Our target is the LytTr DNA-binding domain of a protein from Kurthia. The site is a stretch of strands and loops where acidic side chains lie among hydrophobic and aromatic ones.

Here is the target: MKFVVTIDEKIEDIEVHIHAANYSEEVEKLVESLKTPKMKMIAGYREQEVHMLKIEDIFSIFTEDGKVYVQTELEDYQVKKKLYEFESLLYKEFVRVNKSTLVNLQYIQCIRVGLLGTTNLYLENEVCYPISRKYLRELKDRLGIGGNMV

And here is our starting point, a 93-residue minibinder that meets it with helices 1 and 4: EDEDEDEREFYVQHYGERHEKLIEAIKEALKGNVSEEVRKEAEALLEELRKYAGGSEDSYLLAASLSIRQNQQILLKLRKILKELKKSAAAQQ

Folding the sequences together gives this model.
Amino acid sequence: MKFVVTIDEKIEDIEVHIHAANYSEEVEKLVESLKTPKMKMIAGYREQEVHMLKIEDIFSIFTEDGKVYVQTELEDYQVKKKLYEFESLLYKEFVRVNKSTLVNLQYIQCIRVGLLGTTNLYLENEVCYPISRKYLRELKDRLGIGGNMV
Amino acid sequence: EDEDEDEREFYVQHYGERHEKLIEAIKEALKGNVSEEVRKEAEALLEELRKYAGGSEDSYLLAASLSIRQNQQILLKLRKILKELKKSAAAQQ
């Protein structure tokens, strides 16, 4: 099997081109190895039950009264990891927006400047979080937003 | 602490507006043909929320009577029950 890497700054996402005589089991195994691993799961605790939560279903992760919670579209679950651990492990999917909150980039509906100059982030489940000035620049970079939004 | 008071007023306005719209949508969905189980759950939730607001149906008074965290939890409950009502209405057709 030949392996060729071509770098082109015009390419926005990695492209993989598989050239083979036919669609064989070898091709199928190669395609499967290039897919993302099985979805990561997080153990969430609610009402004495343990729920295995898909990371793609989590809208936000936050602290309250020394405890850490994850929020799906409709429910909150307590989790045992600390907020900074989630920030490190899930840096591709989540961004910190204030000292107590990480949000999933996929579920950001909009960012709005309030009447008092505050900047607030709205998720698709209509939950809202303040964005601290410390984190606003990184958030804009992750979203591809620049310039004079505020 | 001026910053905390402004932040709280903002959240009361936000959740008050969202609660109002969701409650109206729930009441509209209850006019349809939904299962008695989901109907009872929705009606119980609406009655519970009225108690938080001193018997009022004013959603901004509701939001003002709750902590920011409680408002978030109420929002999720309202969204969940509305989704269940719509699913029930679709199944009854």
């Amino acid at each position: 099997m030949k392996f060729v890497v071509t770098i082109d700054e015009k390419i926005e996402d990695i492209e993989v081109h598989i050239h083979a005589a036919n669609y064989s089991e070898e091709v199928e195994k190669l395609v499967e190895s290039l897919k993302t691993p099985k979805m990561k799961m997080i153990a969430g605790y609610r009402e004495q039950e343990v729920h295995m939560l898909k990371i793609e279903d989590i809208f936000s992760i936050f602290t309250e009264d020394g405890k850490v919670y994850v929020q799906t579209e409709l429910e909150d679950y307590q989790v045992k990891k600390k907020l900074y651990e989630f920030e490190s492990l899930l840096y591709k999917e989540f961004v910190r927006v204030n000292k107590s909150t990480l949000v999933n980039l996929q579920y950001i509906q909009c960012i709005r400047v309030g009447l008092l100059g505050t900047t607030n982030l709205y998720l698709e489940n209509e939950v809202c979080y303040p964005i601290s000035r410390k984190y606003l620049r990184e958030l804009k970079d992750r979203l591809g937003i620049g310039g004079n939004m505020v | 602490e001026d910053e905390d008071e402004d932040e709280r007023e903002f959240y009361v306005q936000h959740y008050g507006e969202r609660h109002e719209k969701l409650i109206e949508a729930i009441k509209e969905a209850l006019k349809g043909n939904v299962s008695e189980e989901v109907r009872k759950e929705a009606e119980a939730l609406l009655e519970e929320l009225r108690k938080y607001a001193g018997g009022s149906e004013d959603s901004y008074l509701l939001a003002a009577s709750l902590s920011i965290r409680q408002n978030q939890q109420i929002l999720l409950k309202l969204r969940k029950i509305l989704k269940e009502l719509k699913k029930s209405a679709a199944a009854q057709q």

All structures and effects here are computed, and none has been confirmed by experiment. Each mutant is built on the best design so far and compared with it, and changes carry forward only when I say so.

We begin with p.Phe10Tyr/p.Arg69Glu/p.Gln73Glu/p.Arg79Lys, which is predicted to bind worse. On helix 4, Arg69 forms salt bridges with the target's Glu64 and Asp76, and glutamate loses them. Lys79 keeps the bridge to target Glu126 but not to Glu73. Adding negative charge opposite an acidic surface probably hurts.

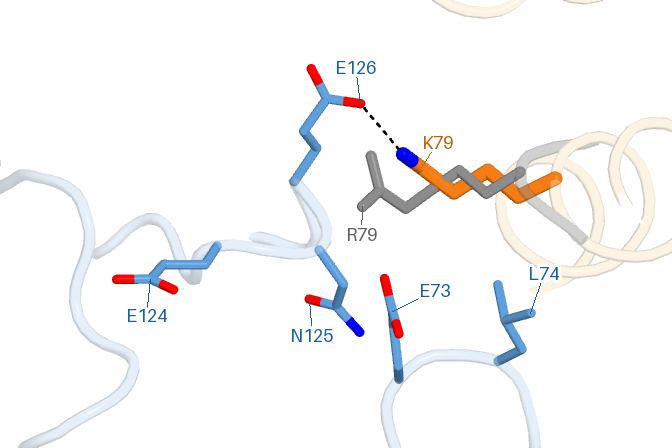
Here is p.Arg79Lys near target Glu73 and Glu126, with the old side chain gray, the new one orange and target residues blue. Here and below, any dashes link polar atoms that lie close in one sampled model; only those that persist from model to model count as bonds in the text.

With p.Lys21Arg/p.Ile68Glu, predicted affinity rises. Lys21, on helix 1, has no lasting partner, whereas arginine reaches the target's Glu126. Glu68, on helix 4, only grazes target Cys128 and Pro130, so the new salt bridge is the likelier explanation. We keep both changes.

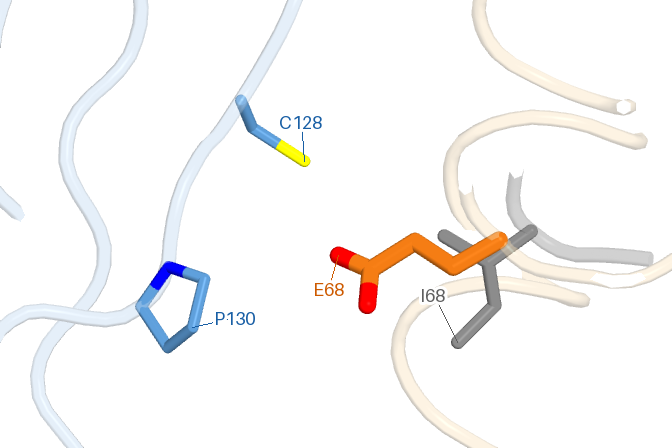
This is p.Ile68Glu beside target Cys128 and Pro130.

Next, p.Phe10Leu/p.Tyr15Ile/p.Glu68Leu/p.Lys80Arg makes the modelled interaction much weaker. Tyr15 on helix 1 hydrogen-bonds to the backbone of target Cys128, which an isoleucine side chain cannot do. The binder shifts, and its positions 21 and 80 lose their salt bridges too.

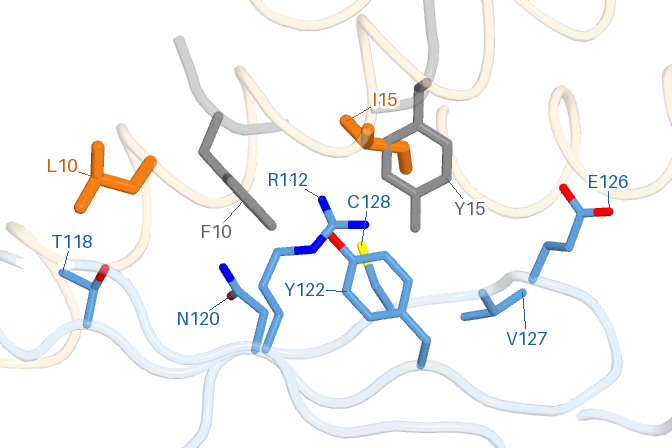
We see p.Phe10Leu/p.Tyr15Ile with target Thr118, Asn120 and Cys128.

For p.Arg18Leu/p.Arg69Gly, the predicted effect is strongly negative. Leu18 still touches target Glu126 but cannot pair with its charge. Glycine removes the side chain that lies against the target's Phe62 and Glu64, and may also loosen helix 4.

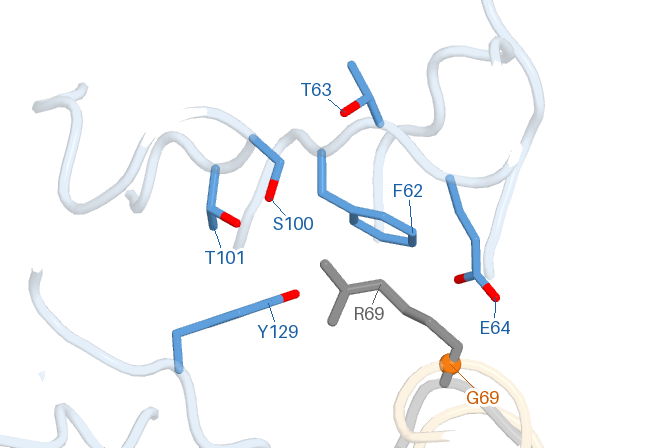
The change p.Arg69Gly appears beside target Phe62 and Glu64.

The mutant p.His14Val/p.Gln73Arg/p.Leu76Ile/p.Arg79Ser is expected to be a much weaker binder. Short, neutral serine gives up Arg79's bridges to target Glu73 and Glu126. As the binder shifts, position 14 leaves target Tyr122 and position 76 leaves target Gln71 and Glu75. A new bridge from Arg73 to target Asp76 evidently cannot compensate.

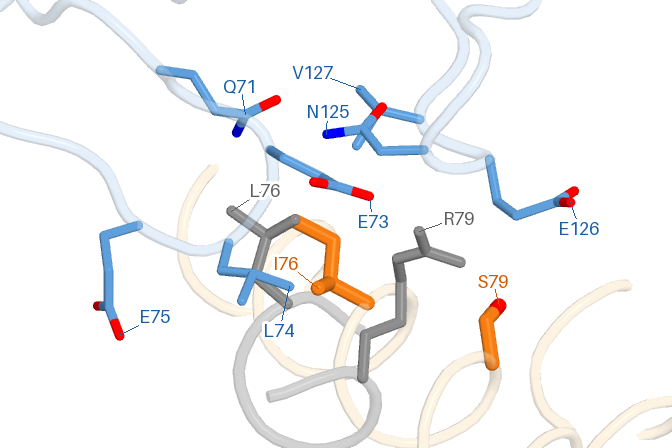
Here is p.Leu76Ile/p.Arg79Ser among target Glu73, Leu74 and Glu126.

Now take p.Phe10Val/p.Arg18Val/p.Leu75Val/p.Gln93Asn, which is predicted to bind better. Val18 trades a salt bridge for simple contact with target Glu126, which Val75 also touches. Val10 only skims the target's strands, where phenylalanine rested on Asn120 and Cys128, and the terminal Asn93 stays clear. The contacts don't explain the gain, but all four changes go forward.

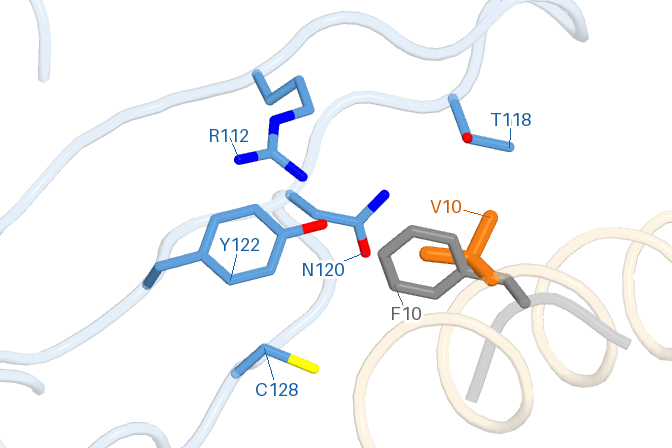
This is p.Phe10Val opposite target Thr118, Asn120 and Tyr122.

With p.Asp6Ala/p.Tyr15Pro, predicted affinity falls sharply. Ala6 loses touch with target Leu116, and Pro15 forfeits the hydrogen bond to target Cys128. Proline probably distorts helix 1 as well: the binder moves, and neighbouring His14 loses its hold.

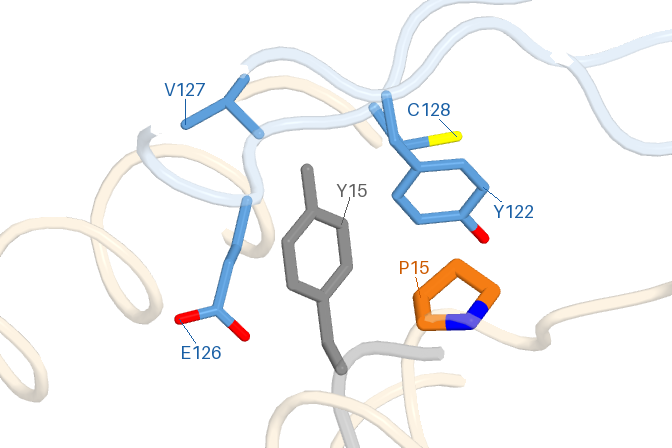
We see p.Tyr15Pro near target Val127 and Cys128.

For p.Asp6Asn/p.Lys80Arg, the predicted effect is about neutral. Asn6 still rests on target Leu116, and Arg80 preserves lysine's bridge to target Glu75. Similar side chains seem to do similar jobs here, and the best design so far stands.

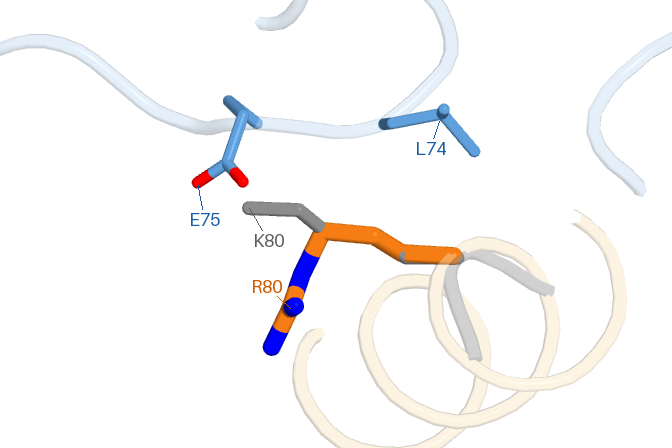
Target Leu74 and Glu75 are drawn with p.Lys80Arg.

The modelled interaction gets weaker with p.Glu9Gly/p.His14Leu/p.Glu68Phe/p.Arg79Gln. Phe68 gains contact with the target's Phe62, Glu64 and Tyr129. But neutral Gln79 cannot form arginine's salt bridges, and Leu14 lacks histidine's hydrogen bond to the backbone of target Glu126. Extra hydrophobic contact apparently does not repay these polar losses.

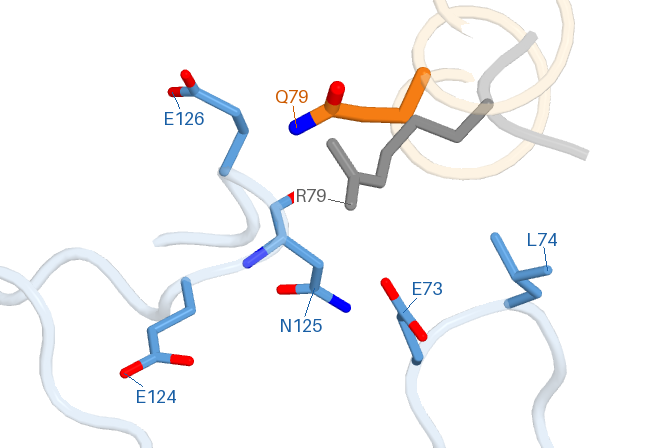
Here is p.Arg79Gln beside target Glu73, Asn125 and Glu126.

Then comes p.Glu9Met/p.Tyr15Met/p.Arg79Tyr/p.Lys80Tyr, expected to be a weaker binder. Both new tyrosines lean on target Leu74, and Tyr79 hydrogen-bonds to target Glu73, but the salt bridges at both positions disappear. Met15 also drops the backbone bond to target Cys128.

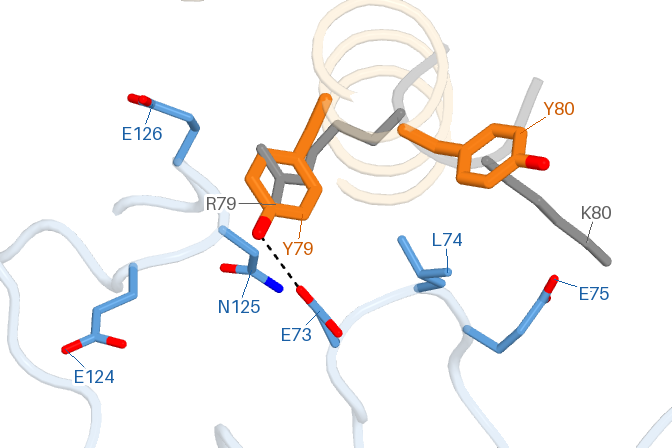
This is p.Arg79Tyr/p.Lys80Tyr with target Glu73, Leu74 and Glu75.

The mutant p.Arg21Phe/p.Arg69Gln/p.Leu76Ser/p.Lys83Ile is predicted to bind far worse. Losing the arginines removes bridges to the target's Glu126, Glu64 and Asp76, while serine abandons leucine's place against target Gln71, Leu74 and Glu75. Phe21 and Ile83 find contacts, but with the binder docked differently.

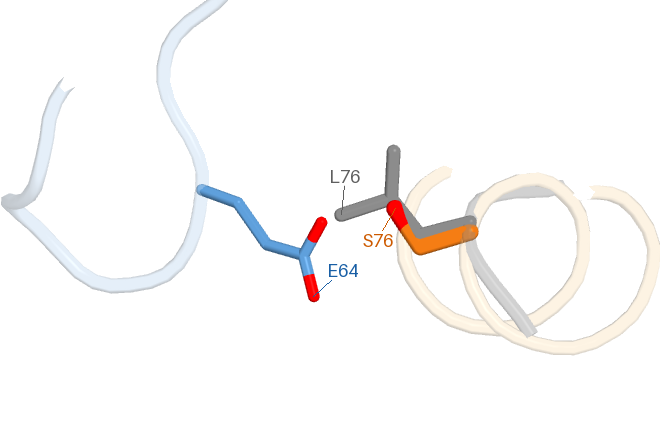
We see p.Leu76Ser near target Glu64, with the old binder laid onto the new pose.

With p.Glu7Val/p.Val18Gln/p.Arg69Lys/p.Arg79Gln, predicted affinity falls. Lys69 keeps the bridges to target Glu64 and Asp76 but leaves target Phe62, whose ring may prefer arginine's flat end group. Gln79 again loses its salt bridges, so we cannot blame lysine alone.

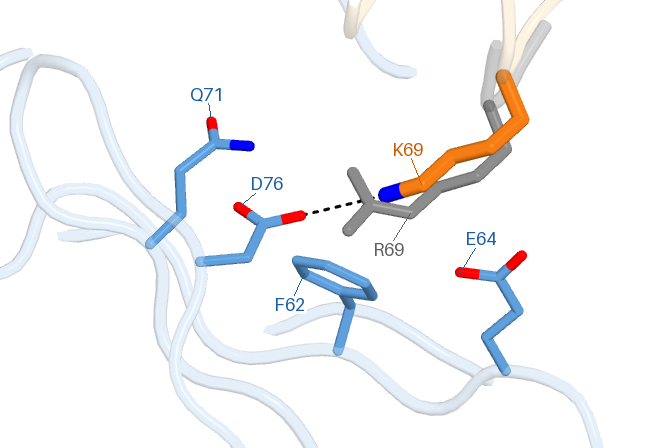
Target Phe62, Glu64 and Asp76 appear around p.Arg69Lys.

After p.Glu7Gln/p.Leu22Met, the modelled interaction is essentially unchanged. Gln7 adds a hydrogen bond to target Asn120, and Met22, like leucine, just brushes target Glu126. An exposed hydrogen bond may gain little over one to water. Neither change is kept.

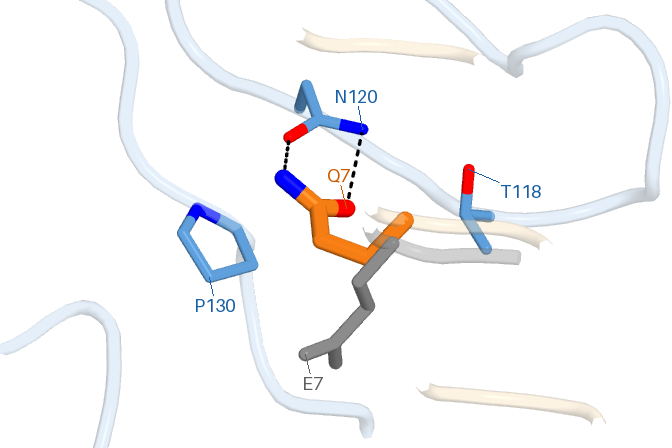
Here is p.Glu7Gln near target Asn120 and Pro130.

For p.Val18Tyr/p.Gln72Trp, the predicted effect is strongly negative. The binder can no longer be placed reliably, so we cannot read new contacts. Beforehand, Gln72 fits against target Val127 and Tyr129, and Val18 against target Glu126; large rings may crowd those spots.

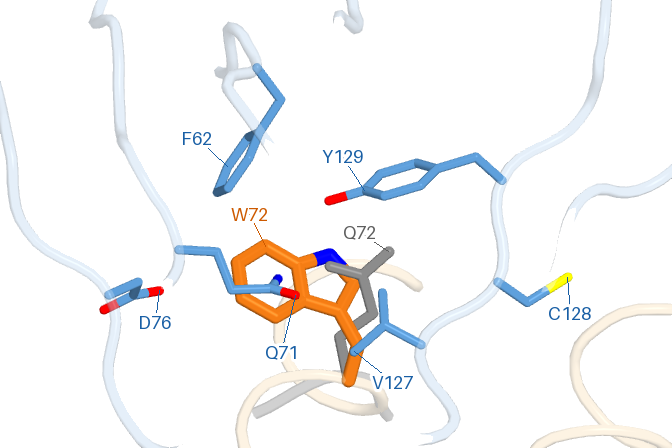
This is p.Gln72Trp with target Val127 and Tyr129.

Next, p.Arg69Gln/p.Leu76Asn is expected to be a far weaker binder. Its placement is again uncertain. Plausibly, neutral amides replace neither the charge facing target Glu64 and Asp76 nor the hydrophobic surface facing target Leu74.

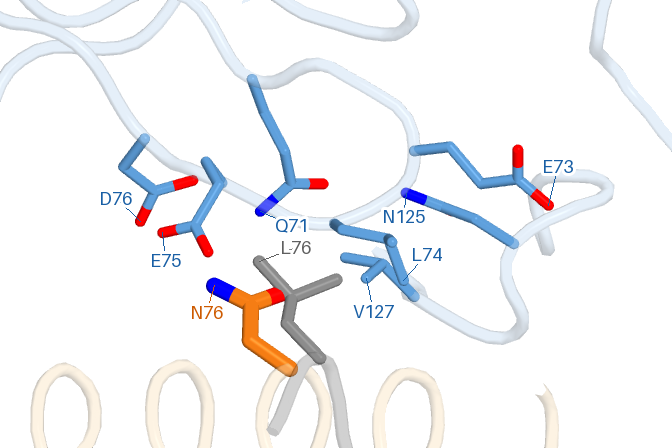
We see p.Leu76Asn among target Gln71, Leu74 and Glu75.

With p.Leu76Glu/p.Lys80Tyr, predicted affinity falls steeply, and no trustworthy arrangement emerges. The changes would put a negative charge beside target Leu74 and Glu75 while removing the lysine that pairs with that glutamate.

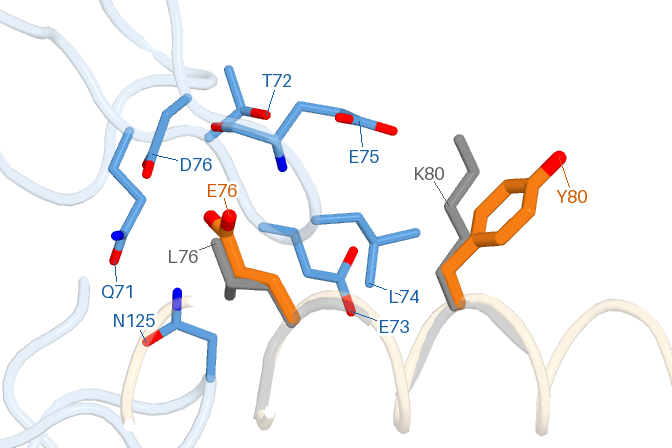
Here is p.Leu76Glu/p.Lys80Tyr near target Leu74 and Glu75, with the mutant laid onto the earlier design's pose.

The mutant p.Glu68Arg/p.Arg79Glu is predicted to bind worse. Arg68 finds no lasting partner, while Glu79 swaps arginine's salt bridges for likely repulsion from target Glu126. Where a positive charge sits appears to matter.

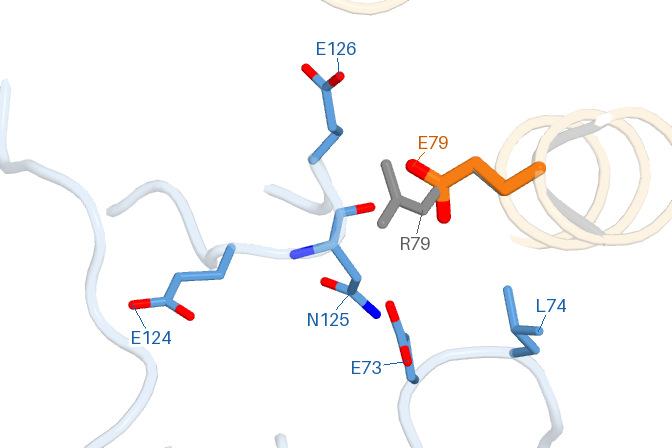
This is p.Arg79Glu beside target Glu73 and Glu126.

The best design overall therefore carries p.Phe10Val/p.Arg18Val/p.Lys21Arg/p.Ile68Glu/p.Leu75Val/p.Gln93Asn, and is predicted to bind far better than the starting one.

Here is its sequence: EDEDEDEREVYVQHYGEVHERLIEAIKEALKGNVSEEVRKEAEALLEELRKYAGGSEDSYLLAASLSERQNQQIVLKLRKILKELKKSAAAQN

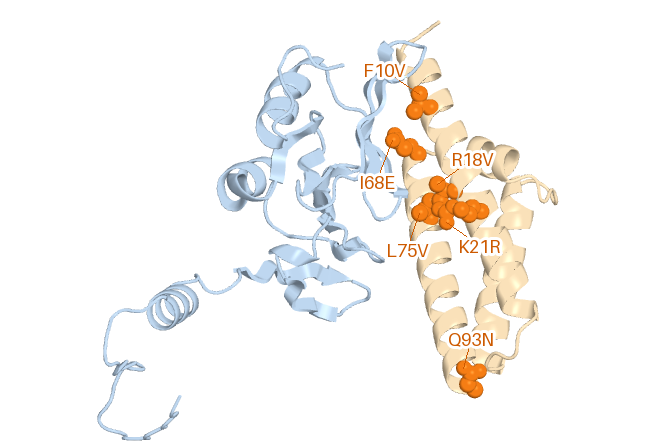
The whole final complex shows the target in pale blue, the binder in pale orange and the side chains that differ from the start as orange spheres.

So what does this target want? Because the changes come in groups, each residue's role is an inference. The predictions favor positive side chains aimed at the target's acids: Arg69 at Glu64 and Asp76, Arg79 at Glu73 and Glu126, Arg21 at Glu126, and lysine or arginine at binder position 80 facing Glu75.

On helix 4, they also favor hydrophobic Leu76 against target Leu74 and modestly sized Gln72 against target Val127 and Tyr129. On helix 1, they favor His14 and Tyr15, rings that both touch the target and hydrogen-bond to its backbone. Small valines suffice at binder positions 10, 18 and 75, and aspartate or asparagine serves at position 6.

In the binder, the predictions argue against neutral or acidic residues at 69 and 79, polar ones at 76, proline at 15, and bulky rings at 18 and 72 together.